# Mutating a nanobody against ribosomal protein uL29

The target was large ribosomal subunit protein uL29 from Psychrobacter arcticus: MKISELRDKSLEELTQLLDEKQLDAFRIRMAKATGQLGNTHEVRVNRRAIAQLQTLINEKQRGDS

The starting binder was a nanobody (VHH) of 122 residues: QVQLQESGGGLVQAGGSLRLSCAASGSDLIIYGAGWYRQAPGKEREFVATISEKGRQNYADSVKGRFTISRDNAKNTVYLQMNSLKPEDTAVYYCAVMLTPAGSRGSKSDYWGQGTQVTVSS

This is the structural model for those sequences.
């Protein structure tokens, strides 16, 4: 997902997406722990999405635009 | 320190129901995500259900419509309601939880339960 698409979303939408991506991260860690993780690209994409969402949420909570 | 205790497993006839519980021991815990996984003899551990901090649920296709994951934050407990059980649901069921232990300053850690046996007879 492109960062420009995320900037148009409301704080509520961003927090919902962050909730989804954090649960995805949990599922990825469980798959790794059980030897079932086959694609490390998924890990990298998830980490980037979480970082972008956290940054944008912090900006909106401070009132930054 | 943080311990997960699964309960509610057992022997049940096909078509029956069971409710699994996974209780996290400790004070001042926040559960950010939880899931149930299962492992049948001779198979790899597989995903069953997950629930997010905000209550978003995900299920394996094989259990959709029959199983429901839920949580009670006041009791630090995650549940799996299993209805319309089939012999292929026979497995050891494990809970896994992402939470912040007391005194961790918000650091999240993952924990696995020890497992509870579910056996569905035909």
């Amino acid at each position: 997902m492109k960062i420009s698409e995320l900037r148009d979303k409301s704080l509520e939408e961003l927090t919902q997406l962050l909730d989804e991506k954090q649960l995805d991260a949990f599922r990825i860690r469980m798959a790794k722990a059980t030897g079932q993780l086959g694609n490390t690209h998924e890990v990298r994409v998830n980490r980037r999405a979480i970082a972008q969402l956290q940054t944008l949420i912090n900006e909106k909570q401070r009132g930054d635009s | 320190q943080v311990q997960l205790q699964e309960s509610g497993g057992g022997l049940v006839q096909a078509g029956g129901s069971l409710r699994l519980s996974c209780a996290a021991s400790g004070s001042d815990l926040i559960i950010y995500g939880a899931g149930w996984y299962r492992q049948a003899p001779g198979k790899e551990r597989e995903f069953v259900a997950t629930i997010s901090e905000k209550g978003r649920q995900n299920y394996a296709d094989s259990v959709k419509g029959r199983f429901t994951i839920s949580r009670d934050n006041a009791k630090n407990t995650v549940y799996l309601q299993m209805n319309s059980l089939k012999p292929e649901d026979t497995a050891v069921y494990y809970c896994a939880v992402m939470l912040t232990p007391a005194g961790s300053r918000g650091s999240k850690s993952d924990y696995w339960g020890q497992g509870t046996q579910v056996t569905v007879s035909s």

All structures and binding outcomes described here were computed, and none was measured. Residues are numbered sequentially along each chain, without an antibody numbering scheme.

The site was a mostly helical stretch of the target from T15 to Q36, mixing acidic residues (D19, E20, D24), hydrophobic ones (L23, F26, M30) and arginines (R27, R29). The binder's CDR2 lay over target T15 to R27, its CDR3 met F26, R29 and M30, and framework residues covered M30, T34 and Q36.

Every mutation below was made in the binder. Each variant was built on and compared with the baseline, meaning the best design up to that point.

## I51Y

The CDR2 mutation I51Y was predicted to weaken binding to the target. The original isoleucine only grazed target L23, and the tyrosine variant could not be placed reliably on the target. A bulky ring may have been hard to accommodate within the binder itself. The starting design remained the baseline.

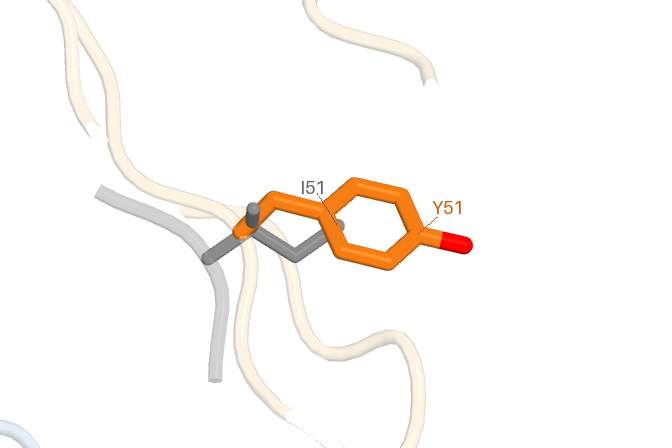
Close-up of I51Y, with the old side chain gray and the new one orange; target residues, blue in these views, are too distant to appear here. The close-ups each come from a single predicted structure, whose polar contacts are dashed; the discussion ignores those that don't recur across predictions.

## V97F and K108N

With V97F and K108N together in CDR3, predicted binding weakened. Both original residues were marginal contacts, V97 brushing target F26 and K108 brushing target Q22. The variant gave no trustworthy model of the complex, so neither the added bulk nor the lost charge could be singled out. Both mutations were dropped.

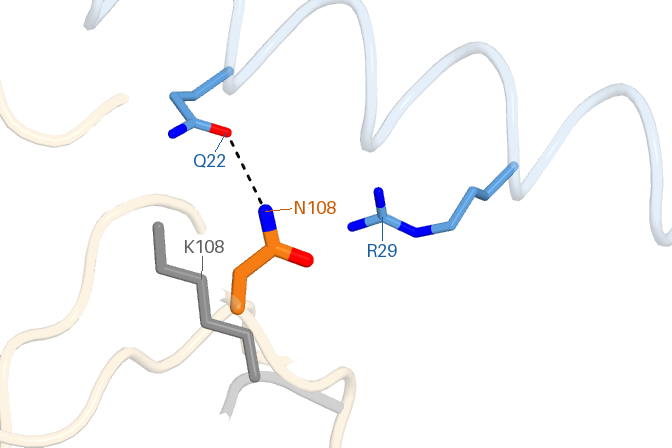
Close-up of K108N with target Q22 and R29.

## V97A and M98V

Comparing V97A plus M98V with the baseline, the predicted advantage went to the baseline. Binder M98 had packed against target F26, which V97 touched lightly. Shortening both CDR3 side chains may have removed support around that ring, but the variant's binding geometry was uncertain and the two effects were inseparable. Neither mutation was kept.

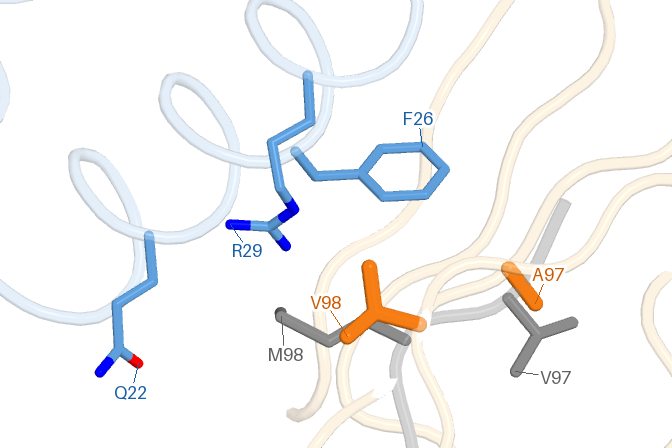
Close-up of M98V and V97A with target Q22, F26 and R29.

## R56T

Our calculations indicated that R56T was roughly neutral toward complex formation. This CDR2 arginine had rested against target E20, a reasonable partner for a positive side chain. No dependable pose emerged with threonine, so the tie was weak evidence that the contact was dispensable. R56 stayed.

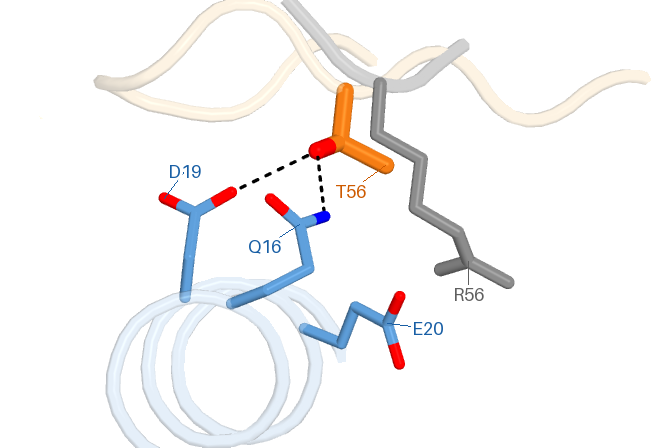
Close-up of R56T with target Q16, D19 and E20.

## S52G

Once S52G was made, the modelled interaction was about as strong as in the baseline. The CDR2 serine had hydrogen-bonded to target D19 and packed on L23, whereas glycine kept only a faint touch on L23. Elsewhere, binder D110 shifted its packing from target R29 to F26. The hydrogen bond was apparently not essential, but losing it brought no gain, and serine was retained.

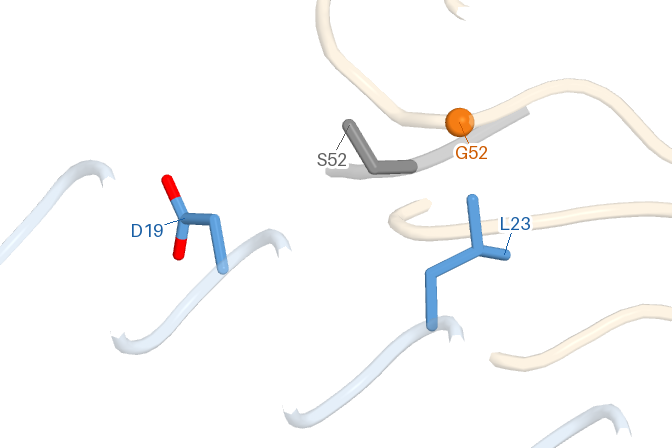
Close-up of S52G with target D19 and L23.

## K54L

The CDR2 mutation K54L was predicted to strengthen binding to the target. Lysine had packed against target T15 and D19 while its backbone hydrogen-bonded to D19. Leucine gave up T15 but kept both interactions with D19, as a backbone bond need not depend on the side chain. With no new contact, the gain had no obvious structural explanation. This variant became the baseline.

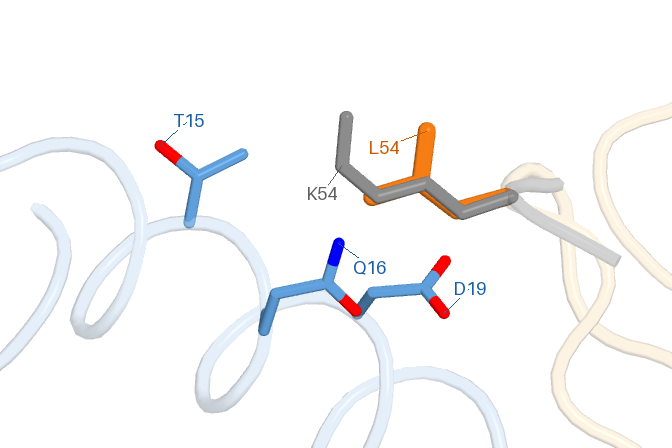
Close-up of K54L with target T15, Q16 and D19.

## A96I

With A96I, computed binding weakened. In the current baseline, this CDR3 alanine made only light contact with target F26 and M30. A larger hydrophobic residue can fill such a gap, yet the isoleucine variant had no well-defined placement on the target. Its branched side chain may have needed more room than was available. Alanine stayed.

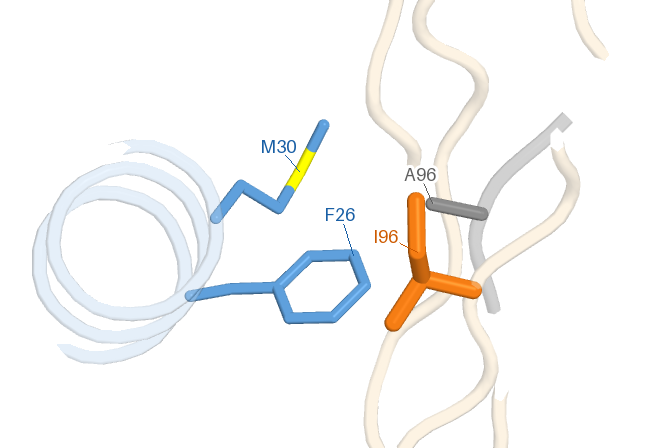
Close-up of A96I with target F26 and M30.

## K108Y

Between K108Y and the baseline, predicted binding was a tie. Lysine had scarcely reached target Q22, while tyrosine packed against it. An extra contact with a polar residue can be worth little, particularly if it displaces water without replacing the hydrogen bonds. The mutation was not carried forward.

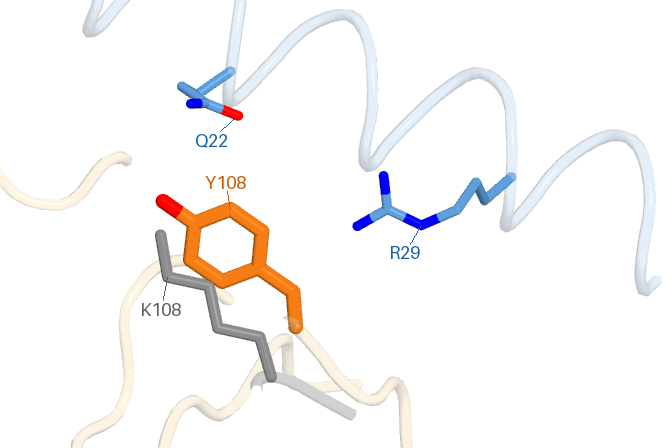
Close-up of K108Y with target Q22 and R29.

## I51M

Our calculations indicated that I51M neither favored nor disfavored complex formation appreciably. Methionine, like isoleucine, only skimmed target L23. Taken with I51Y, this suggested that the position tolerated a flexible hydrophobic chain better than a large, rigid ring. Isoleucine was kept.

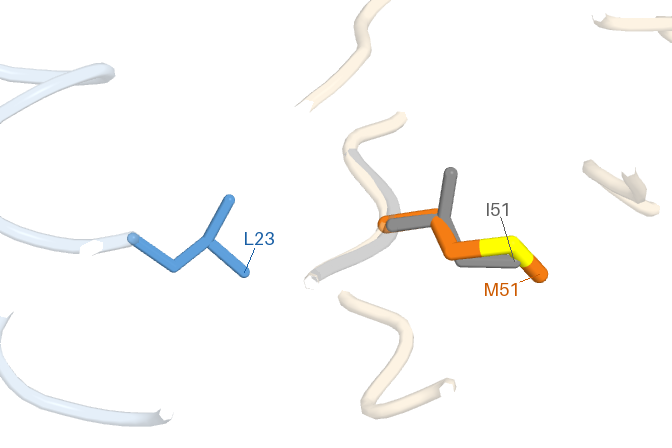
Close-up of I51M with target L23.

## N58E and G106S

Once N58E and G106S were made, the predicted interaction with the target was strengthened. In CDR2, N58 had been only loosely in touch with target L23 and R27. Glutamate packed on L23 and formed a salt bridge with R27, although it also approached the like-charged target D24. Binder F47 gained packing on R27, and binder R56 on L23.

Position 106, in CDR3, had no consistent target contact as either glycine or serine. The salt bridge was therefore a plausible source of the gain, but no variant separated the mutations. Both entered the baseline.

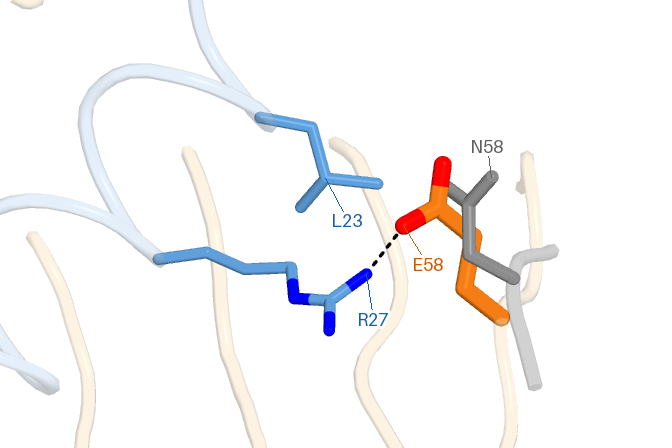
Close-up of N58E with target L23 and R27.

## G33A and G35N

The paired CDR1 mutations G33A and G35N were predicted to weaken binding greatly. Both glycines had lain just within reach of target F26, and replacing them left no credible model of the complex. Glycine takes little space and permits unusual backbone angles, so crowding or strain could have been responsible, at either position. The pair was discarded.

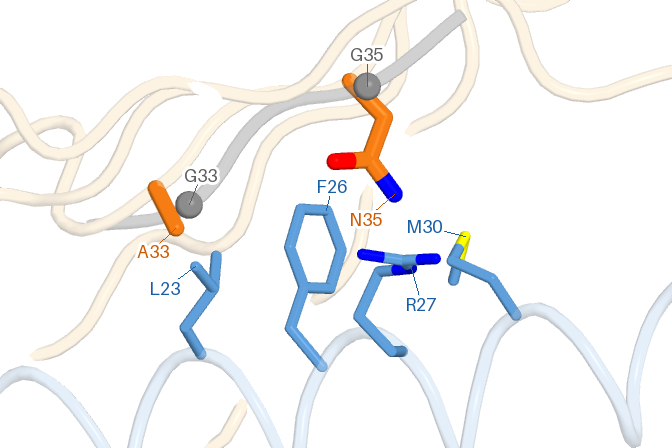
Close-up of G35N and G33A with target L23, F26, R27 and M30.

## D110N

With D110N, modelled binding weakened. The CDR3 aspartate had formed a salt bridge with target R29 and packed on M30. Asparagine, similar in size but uncharged, preserved the packing and lost the bridge. This close comparison pointed to the negative charge as the useful feature, and D110 was retained.

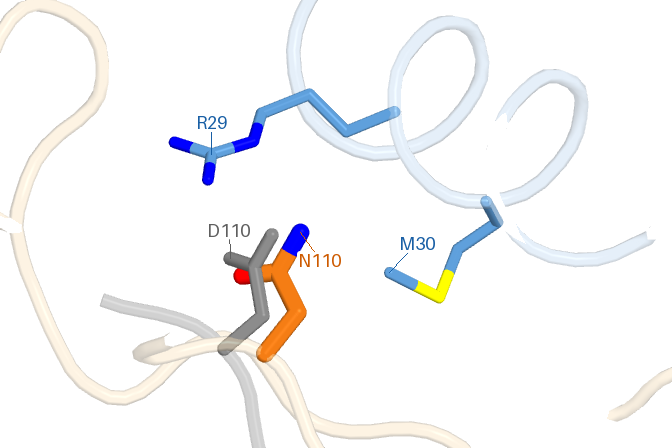
Close-up of D110N with target R29 and M30.

## G33S

Setting G33S against the baseline, the predicted advantage went to the variant. Where glycine had hardly met target F26, serine packed against the ring, probably filling a small gap in the CDR1 contact. Since position 33 could accept a small side chain, G35N became the likelier cause of the earlier double mutant's loss, though it was never tested alone. G33S joined the baseline.

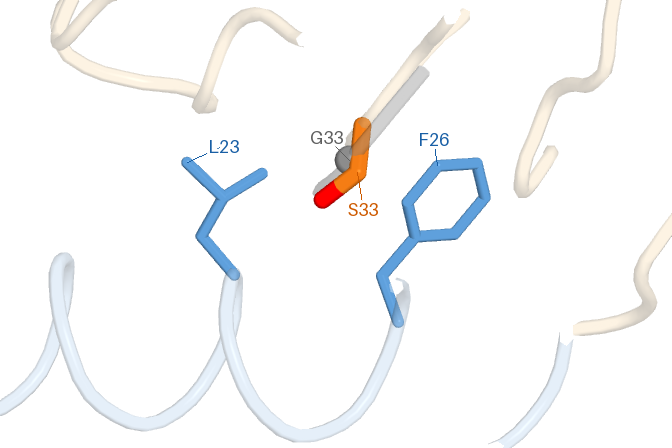
Close-up of G33S with target L23 and F26.

## T50N

Our calculations indicated that T50N had little effect on complex formation. In CDR2, threonine had packed on target L23 and R27, while asparagine held only L23. The lost contact seemed to matter little, perhaps because binder F47 and E58 also engaged R27. Threonine stayed.

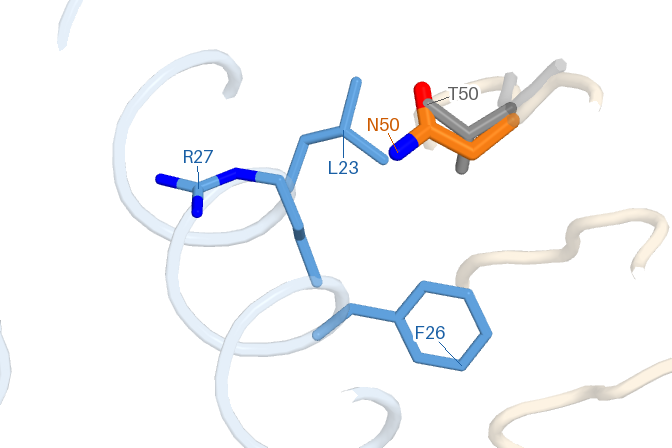
Close-up of T50N with target L23, F26 and R27.

## L54R

Once L54R was made, predicted binding was preserved at about the baseline level. Arginine kept leucine's packing and backbone hydrogen bond with target D19, restored the contact with T15, and added a salt bridge to target E12. These additions gave no net benefit, possibly because ordering a long side chain carries a cost.

Arginine matched leucine, which had outperformed lysine, so simply removing positive charge could not explain the K54L result. Leucine remained.

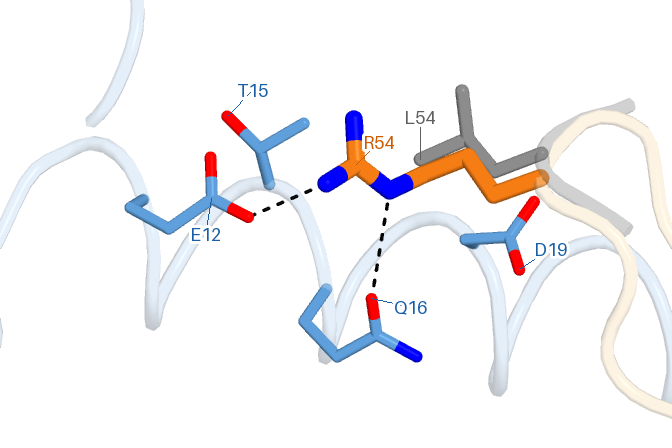
Close-up of L54R with target E12, T15, Q16 and D19.

## S52N

The CDR2 mutation S52N was predicted to weaken binding severely. Serine had hydrogen-bonded to target D19 and sat against L23, but the asparagine variant yielded no reliable pose. Because glycine had been tolerated here, loss of the hydrogen bond alone was an unlikely cause. More probably, the larger side chain did not fit. S52 was kept.

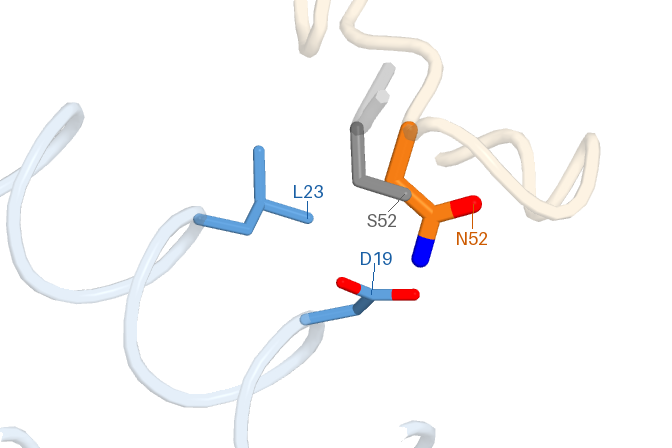
Close-up of S52N with target D19 and L23.

## M98E

With M98E, predicted binding improved. Methionine in CDR3 had packed on target F26; glutamate maintained that contact and added a salt bridge to target R29. Its methylene groups could presumably lie against the ring while its carboxylate reached the arginine, giving R29 an acidic partner alongside binder D110. The mutation was carried into the baseline.

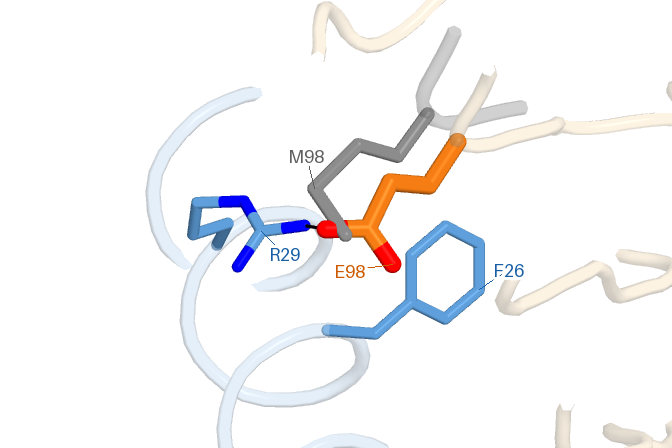
Close-up of M98E with target F26 and R29.

## D110H

Comparing D110H with the baseline, the computed advantage lay with the baseline. Histidine packed against target R29 and M30 but lacked aspartate's salt bridge to R29. A new hydrogen bond from binder K108 to target Q22 did not make up the difference. As with D110N, the charge at 110 appeared to matter, even with binder E98 now present. Aspartate stayed.

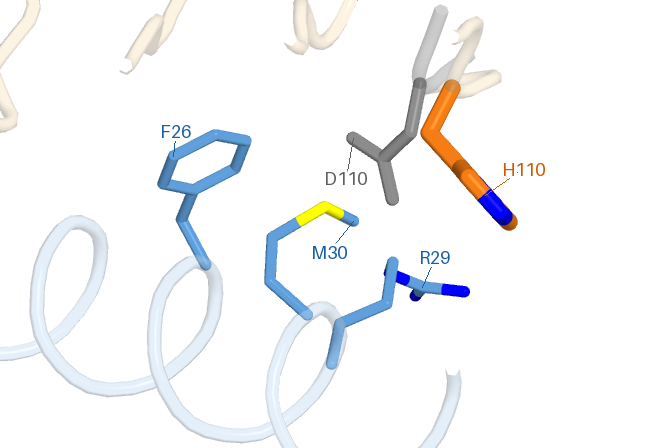
Close-up of D110H with target F26, R29 and M30.

## The resulting design

The best design overall carried G33S, K54L, N58E, M98E and G106S. It was predicted to bind far better than the starting nanobody, and its interface was modelled with confidence.

Its sequence was: QVQLQESGGGLVQAGGSLRLSCAASGSDLIIYSAGWYRQAPGKEREFVATISELGRQEYADSVKGRFTISRDNAKNTVYLQMNSLKPEDTAVYYCAVELTPAGSRSSKSDYWGQGTQVTVSS

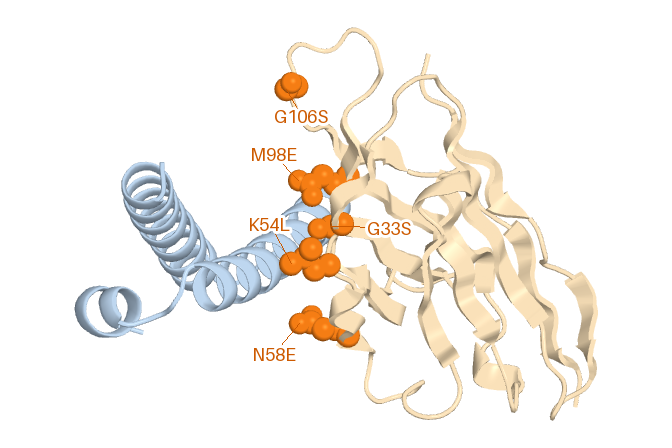
The whole final complex, with the target pale blue, the binder pale orange and side chains that differ from the start shown as orange spheres.

## What this target wants from a binder

The predictions favored close packing on the target's hydrophobic L23, F26 and M30, with acidic partners for the neighboring arginines. Binder E98 and D110 both paired with target R29, each supported by single mutations. Binder E58 paired with target R27, although its benefit was seen only together with G106S.

Around target F26, the models favored a small serine at binder position 33 and a glutamate at 98 that could both pack and form a salt bridge. Near target D19 and L23, they favored a very small residue at binder position 52 and leucine or arginine at 54, whose backbone bonded to D19. Binder T50 covered target L23, F26 and R27, and binder R56 formed a salt bridge with target E20. The framework residues Y37, E44, R45, F47 and W112 completed the interface from target R27 to Q36, but were never varied.

The changes to avoid, according to these predictions, were removing the negative charge at binder position 110 and introducing bulk as in I51Y, S52N or A96I. The paired substitutions at 33 and 35, 97 and 98, and 97 and 108 were also disfavored. Extra contacts with target E12 or Q22 brought no net predicted gain, so the better prospects lay in snug fit and complementary charge around target L23 to M30.